# Edits to a minibinder against a bacterial DUF86 protein

The target is a bacterial DUF86 domain-containing protein.

Target sequence: MDRRLQNLENNIAELRELKAGYSFSDIKRDKKKEWALRYGLLESIQIVIDLSCHLAVHQNLGNAETYSECIQLLGKFDIINQELEDRLVGMAGLRNILVHEYVAVDVERLVEFLDHLDDFTAFANAVSEKFSE

Starting binder sequence: MSPEARRALEMIEKGMSQVEKNEFITVEQHNSIEEIDAMIDRLLASGDPYAEELMELFSELVLDWAEKVLNQ

Predicted starting complex, target first:
Amino acid sequence: MDRRLQNLENNIAELRELKAGYSFSDIKRDKKKEWALRYGLLESIQIVIDLSCHLAVHQNLGNAETYSECIQLLGKFDIINQELEDRLVGMAGLRNILVHEYVAVDVERLVEFLDHLDDFTAFANAVSEKFSE
Amino acid sequence: MSPEARRALEMIEKGMSQVEKNEFITVEQHNSIEEIDAMIDRLLASGDPYAEELMELFSELVLDWAEKVLNQ
């Protein structure tokens, strides 16, 4: 668990650096930066899903058949609040298009998701507190 | 257009309308997105001539929805 939290924090730091250092045009011109944006978001979303499903099982919160249900269980048991639950489920939806490598996603739209990195931080903090209990 | 491609298109268009009108429940919308994703994967595997266009529309639905949820 702590390794996944560390990886999430590292990914968030890299994504914040990408946001601070480059415009959408810079990223669109540089395939390596576009890959960093795409895979950084994808991996961060996947870690949120994995930790959510792990906690649901580990703390016996219920059975989930979908990724969004794992996140919903954390909200049901007040590990995360409803507003954060909704936004993370929205992020989980983004995963559905990022996994398709052959589908072009408009970089200009994708960079706007960098404005929501605090949601990943809030999730990491909430999950870390549960492991400290 | 094959029946499955037509069904996927109808679900995408319904989802786009629901997102535009802000008439969705977040978890239910995500479950619908998962279903559409699976339908398009099958269409791609079978070589359906509409599969790539449907994937483009699906991507637009998902981006519109996620942006709306995140910017509430």

Every structure and outcome described here comes from computation rather than measurement.

1. Leu63Ile + Leu70Ala + Asn71His, all in the binder's third helix, is predicted to be deleterious. Ile63 keeps leucine's contacts with target Ile97, Val105 and Arg109 but misses Phe113. Ala70 retains target His116 while giving up Arg87, Met91 and Phe113, and His71 only grazes His116, to which asparagine hydrogen-bonds. Thinner packing around Phe113 is a plausible cause.

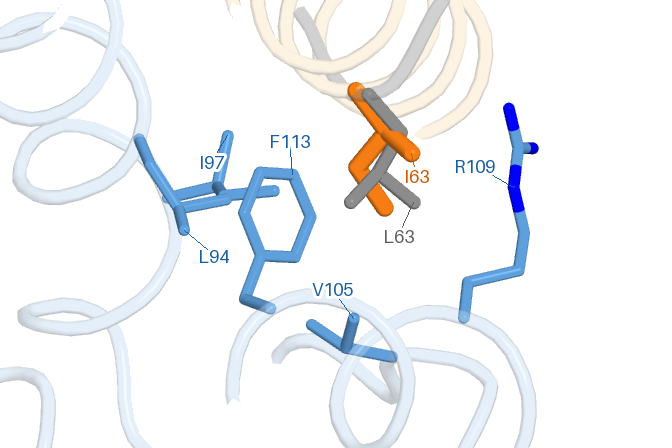
Leu63Ile near target Ile97, Val105, Arg109 and Phe113, with the old side chain gray, the new one orange and target residues blue. Each close-up shows one of several predicted models, with close polar atoms joined by dashes; the text counts only contacts that most of the models share.

2. Thr26Ser + Glu67Met + Leu70Phe is predicted to be severely harmful. The mutant cannot be placed reliably on the target, so its contacts are unknown. The edits remove a methyl group from second-helix Thr26, which lies against target Asp86 and Val89, eliminate Glu67's salt bridge to target Arg109, and put a rigid ring where Leu70 fits.

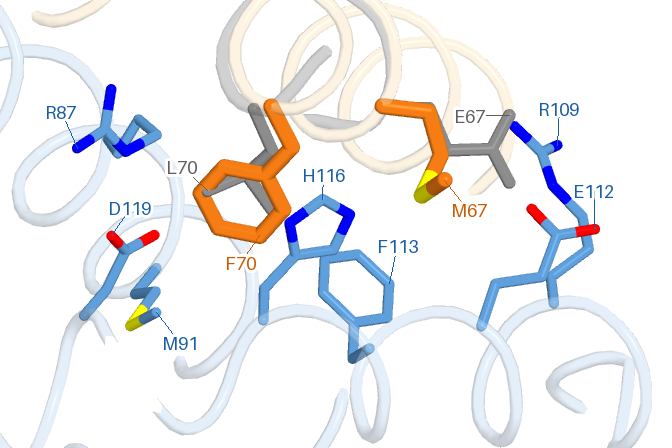
Leu70Phe and Glu67Met near target Met91, Arg109, Phe113 and His116.

3. For Glu34His + Asn71Gln, the prediction is strongly deleterious. In the second helix, His34 scarcely reaches target Asn96, glutamate's hydrogen-bond partner, while Gln71 loses the bond to target His116. Binder Asp37 also releases Asn96. These polar contacts may depend on side-chain length and geometry.

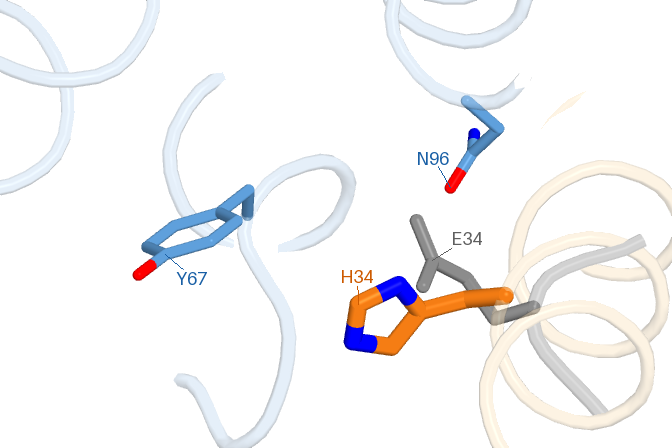
Glu34His near target Tyr67 and Asn96.

4. Val27Leu + Leu63Phe is predicted to be harmful. Leu27, like valine, rests on target Gln72, and Phe63 exchanges target Ile97 for Leu94 and Leu110. Binder Asp41 gains a hydrogen bond to target His100, but Asn31 and Asp37 lose theirs to target Ser68 and Asn96. The added bulk may displace the second helix.

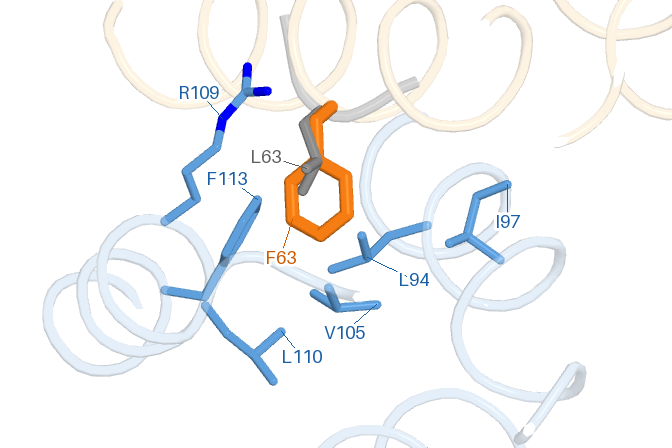
Leu63Phe near target Leu94, Ile97, Leu110 and Phe113.

5. A large deleterious effect is predicted for Phe58Asn + Leu63Val + Val69Leu in the third helix. Phe58 covers target Asn96 and Ile97, whereas the small, polar Asn58 finds no lasting partner. Val63 also loses Ile97. Leu69 settles against target Gly90, but this probably cannot make up for reduced hydrophobic cover on Ile97.

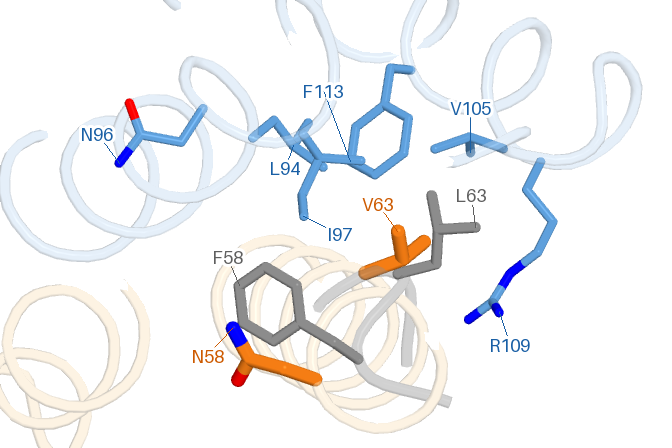
Leu63Val and Phe58Asn near target Asn96, Ile97 and Val105.

6. Phe58His + Glu67Lys + Asn71Gln is predicted to be very harmful, and no dependable bound structure emerges. Histidine makes the ring covering target Ile97 more polar, lysine puts a positive charge where glutamate pairs with target Arg109, and glutamine lengthens the partner of target His116. Any of these could contribute.

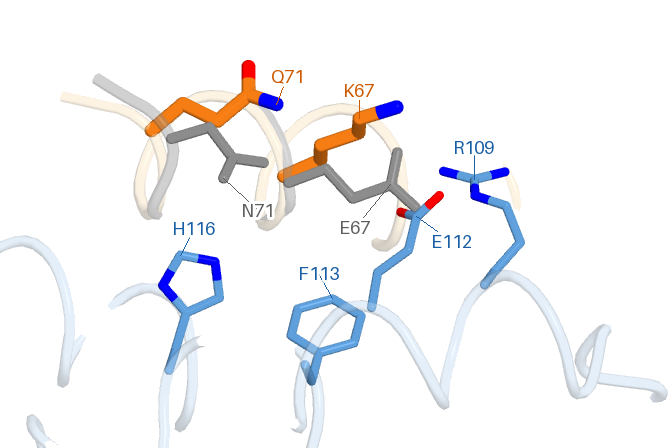
Glu67Lys and Asn71Gln near target Arg109, Glu112 and His116.

7. Trp65Phe is predicted to be beneficial and enters the working design. In the third helix, tryptophan lies on target Val89 and Gly90, while phenylalanine touches only Gly90. Binder Val27 now reaches Val89 and Asn31 meets target Thr66, although some second-helix hydrogen bonds are lost. The smaller ring may let both helices settle more comfortably against the target.

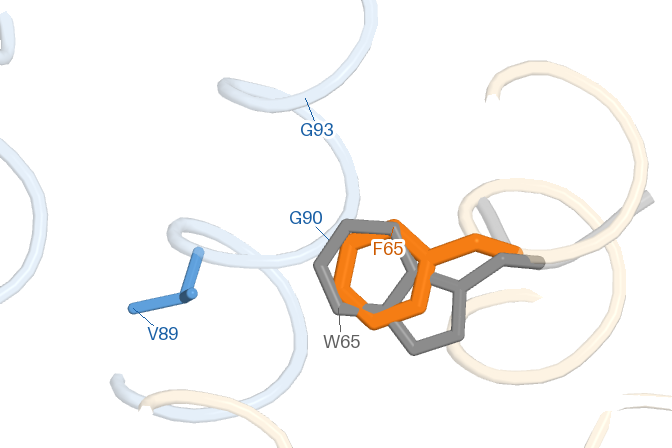
Trp65Phe near target Val89, Gly90 and Gly93.

8. Asp37Ser + Leu44Lys, in the second helix, is predicted to be helpful, and both edits are carried forward. Position 37 trades a hydrogen bond to target His100 for packing against Asn96. Lys44 lies on target Tyr102 as leucine does, presumably through its aliphatic stem. A compact polar residue may suit the space beside Asn96, but neither edit is tested alone.

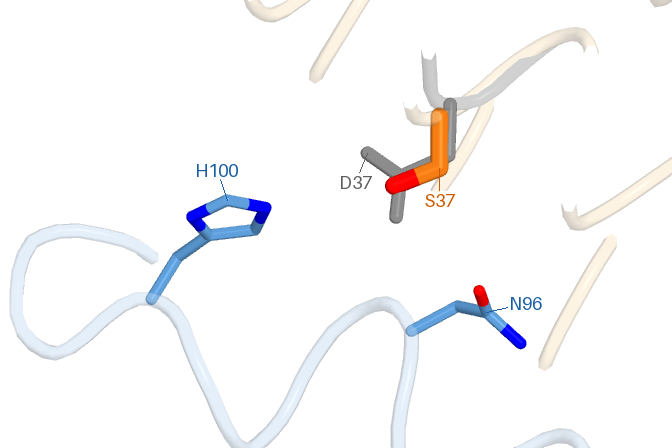
Asp37Ser near target Asn96 and His100.

9. The predicted effect of Glu34Gln + Met55Phe + Ala66Val is neutral, and the working design stands. Gln34, like glutamate here, only brushes the target. In the third helix, Phe55 leaves target His100, Tyr102 and Val103 for Ile97, and Val66 adds target Gly90 and Gly93 to alanine's Leu94 and Phe113. Gains and losses may cancel.

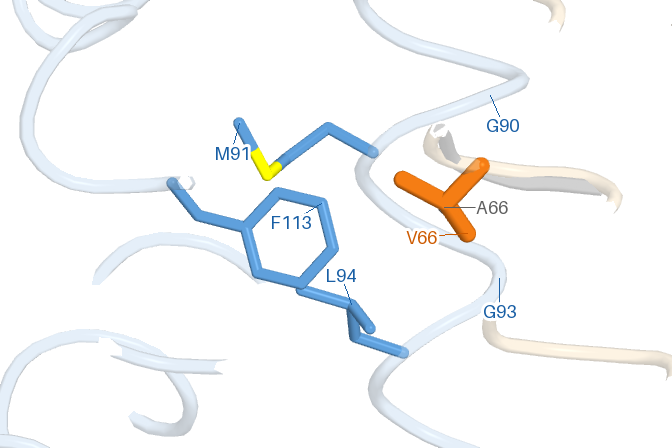
Ala66Val near target Gly90, Gly93, Leu94 and Phe113.

10. Asp41Glu is predicted to be harmless but brings no advantage and is not kept. Aspartate hydrogen-bonds to target His100, whereas the longer glutamate leans on His100 and bonds to Tyr102. Binder Met55 loses touch with His100. This target loop appears to accept either acid from the second helix.

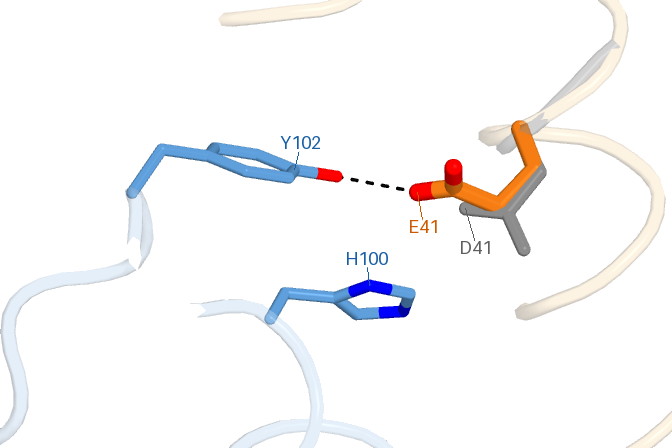
Asp41Glu near target His100 and Tyr102.

11. Asn31Ala + Met55Ala is predicted to be highly deleterious, leaving no trustworthy model of the complex. In the working design, Asn31 hydrogen-bonds to target Thr66, Ser68 and Glu69, and Met55 lies against target His100, Tyr102 and Val103. Alanine offers neither side-chain hydrogen bonding nor reach, so separate regions probably lose support together.

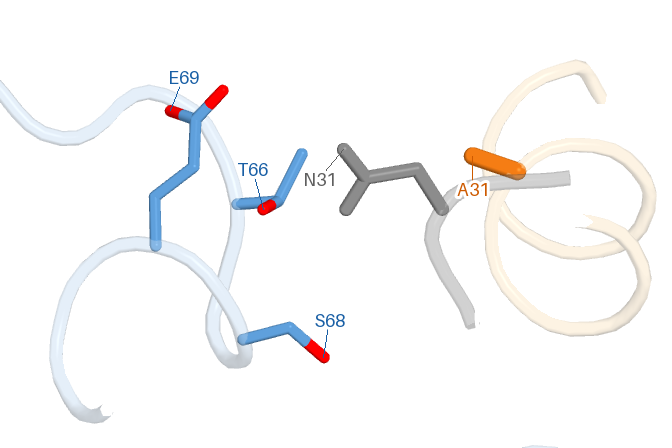
Asn31Ala near target Thr66, Ser68 and Glu69.

12. With Lys44Ile + Ala66Leu, the prediction is again very harmful. Ile44 barely meets target Tyr102, on which lysine rests. Leu66 adds target Gly90 and Met91 to alanine's contacts, yet binder Thr26 and Val27 lose target Val89, and Thr26 its bond to Asp86. Leucine may act as a wedge where valine seemed tolerable, though its effect cannot be separated from that of Ile44.

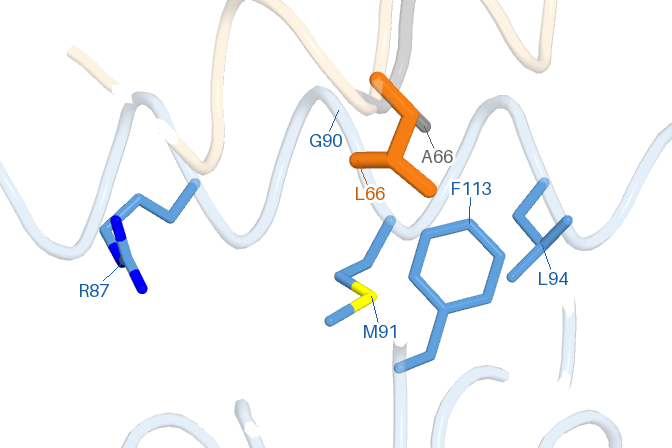
Ala66Leu near target Gly90, Met91, Leu94 and Phe113.

13. Glu60Met + Asp64Ala is predicted to be strongly deleterious, and the mutant's position on the target is uncertain. Both edits remove third-helix acids near target Arg109: Asp64 forms a salt bridge with it, and Glu60 touches it lightly. Losing this charge complementarity is the likely cause.

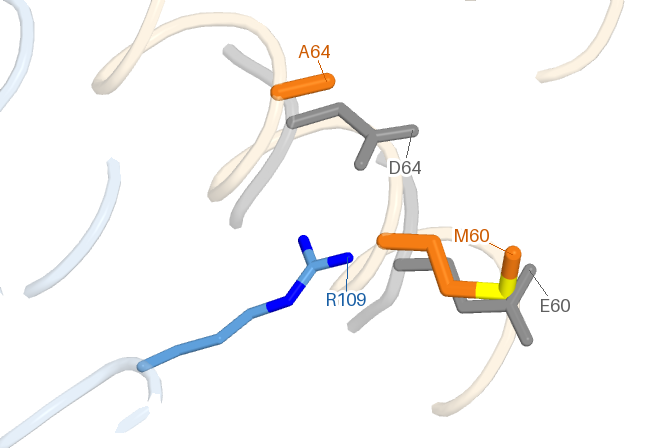
Asp64Ala and Glu60Met near target Arg109.

14. Severe harm is predicted for Met55Ile + Val62Glu + Leu63Met, which yields no reliable binding arrangement. Val62 sits against target Leu94 and Ile97, a hydrophobic setting in which a carboxylate would be costly to bury. That edit is the natural suspect, but reshaping binder Met55 and Leu63 could also matter.

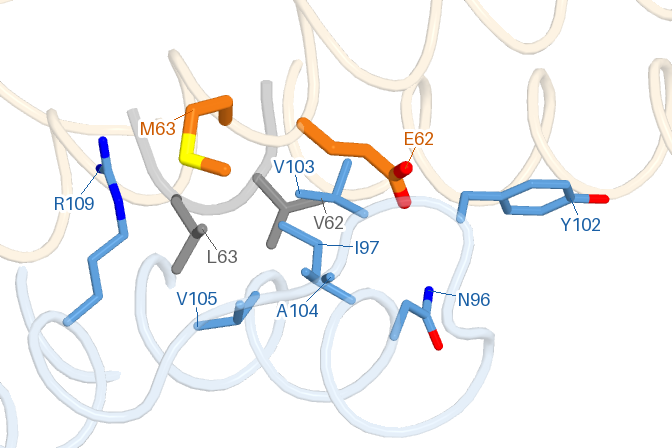
Val62Glu and Leu63Met near target Ile97, Val103, Val105 and Arg109.

15. Thr26Val + His30Gly + Ser32Ala, all in the second helix, is predicted to be beneficial and becomes the working design. Val26 stays on target Asp86 and Val89 without threonine's hydrogen bond. Gly30 surrenders histidine's bonds to target Ser68 and the backbone of Ala92 and Gly93, while position 32 remains out of contact. Binder Glu34 gains a bond to the backbone of target Tyr67, and Asn31 packs against target Glu69. Removing histidine may allow a closer approach, although the three edits share the result.

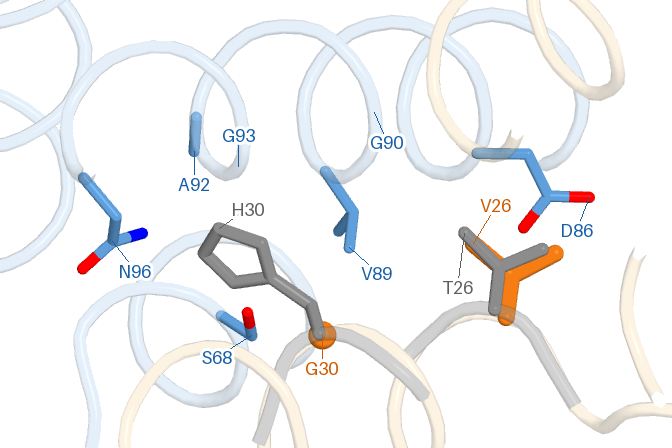
His30Gly and Thr26Val near target Ser68, Asp86, Val89, Ala92 and Gly93.

16. Leu63Phe alone is predicted to be neutral, so leucine is retained. The ring again exchanges target Ile97 for Leu94 and Leu110, and binder Glu67 loses contact with target Phe113. The site thus seems to accommodate phenylalanine. This casts suspicion on Val27Leu in mutant 4, although the surrounding binder sequence has since changed.

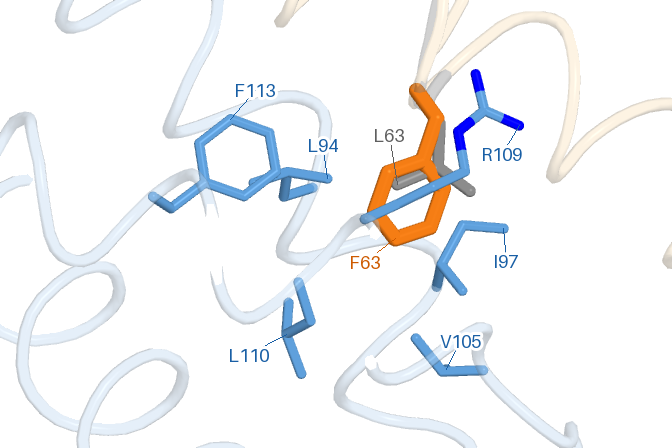
Leu63Phe near target Leu94, Val105, Leu110 and Phe113.

The best design overall is mutant 15, which carries Thr26Val + His30Gly + Ser32Ala + Asp37Ser + Leu44Lys + Trp65Phe. Its interface is modelled with confidence and is predicted to be far better than the starting one.

Final binder sequence: MSPEARRALEMIEKGMSQVEKNEFIVVEQGNAIEEISAMIDRLKASGDPYAEELMELFSELVLDFAEKVLNQ

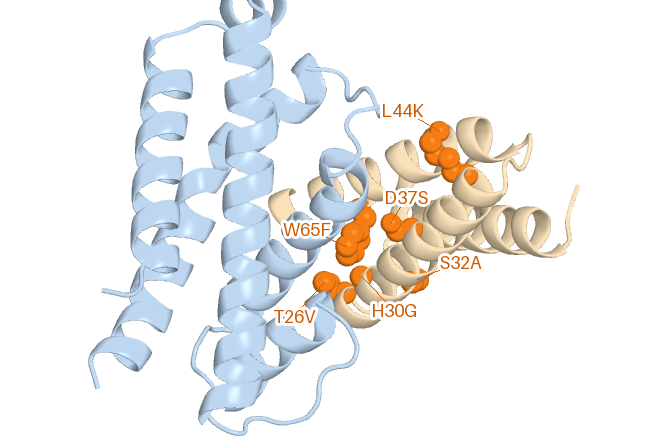
The final complex, with the target pale blue, the binder pale orange and side chains that differ from the start as orange spheres.

The predictions favor a hydrophobic third-helix face on the binder, with Phe58, Val62, leucine or phenylalanine at 63, a small residue at 66, and Leu70 covering target Met91, Leu94, Ile97, Val105 and Phe113. Acids at binder positions 60, 64 and 67 complement target Arg109, and phenylalanine is preferred to tryptophan at 65, over target Gly90.

Along the second helix, they favor compact residues at 26, 30 and 37, with Asn31 and Glu34 hydrogen-bonding to the target's Thr66–Glu69 segment. Either acid at binder position 41, together with Lys44 and Met55, suits the target loop bearing His100, Tyr102 and Val103.

They argue against polar or charged replacements in the hydrophobic patch, removing the acids beside target Arg109, truncating binder Asn31 and Met55 together, and possibly leucine at 27 or 66. Most of these preferences rest on combined edits and are therefore less certain than those at positions 41 and 65 or the tolerance of phenylalanine at 63.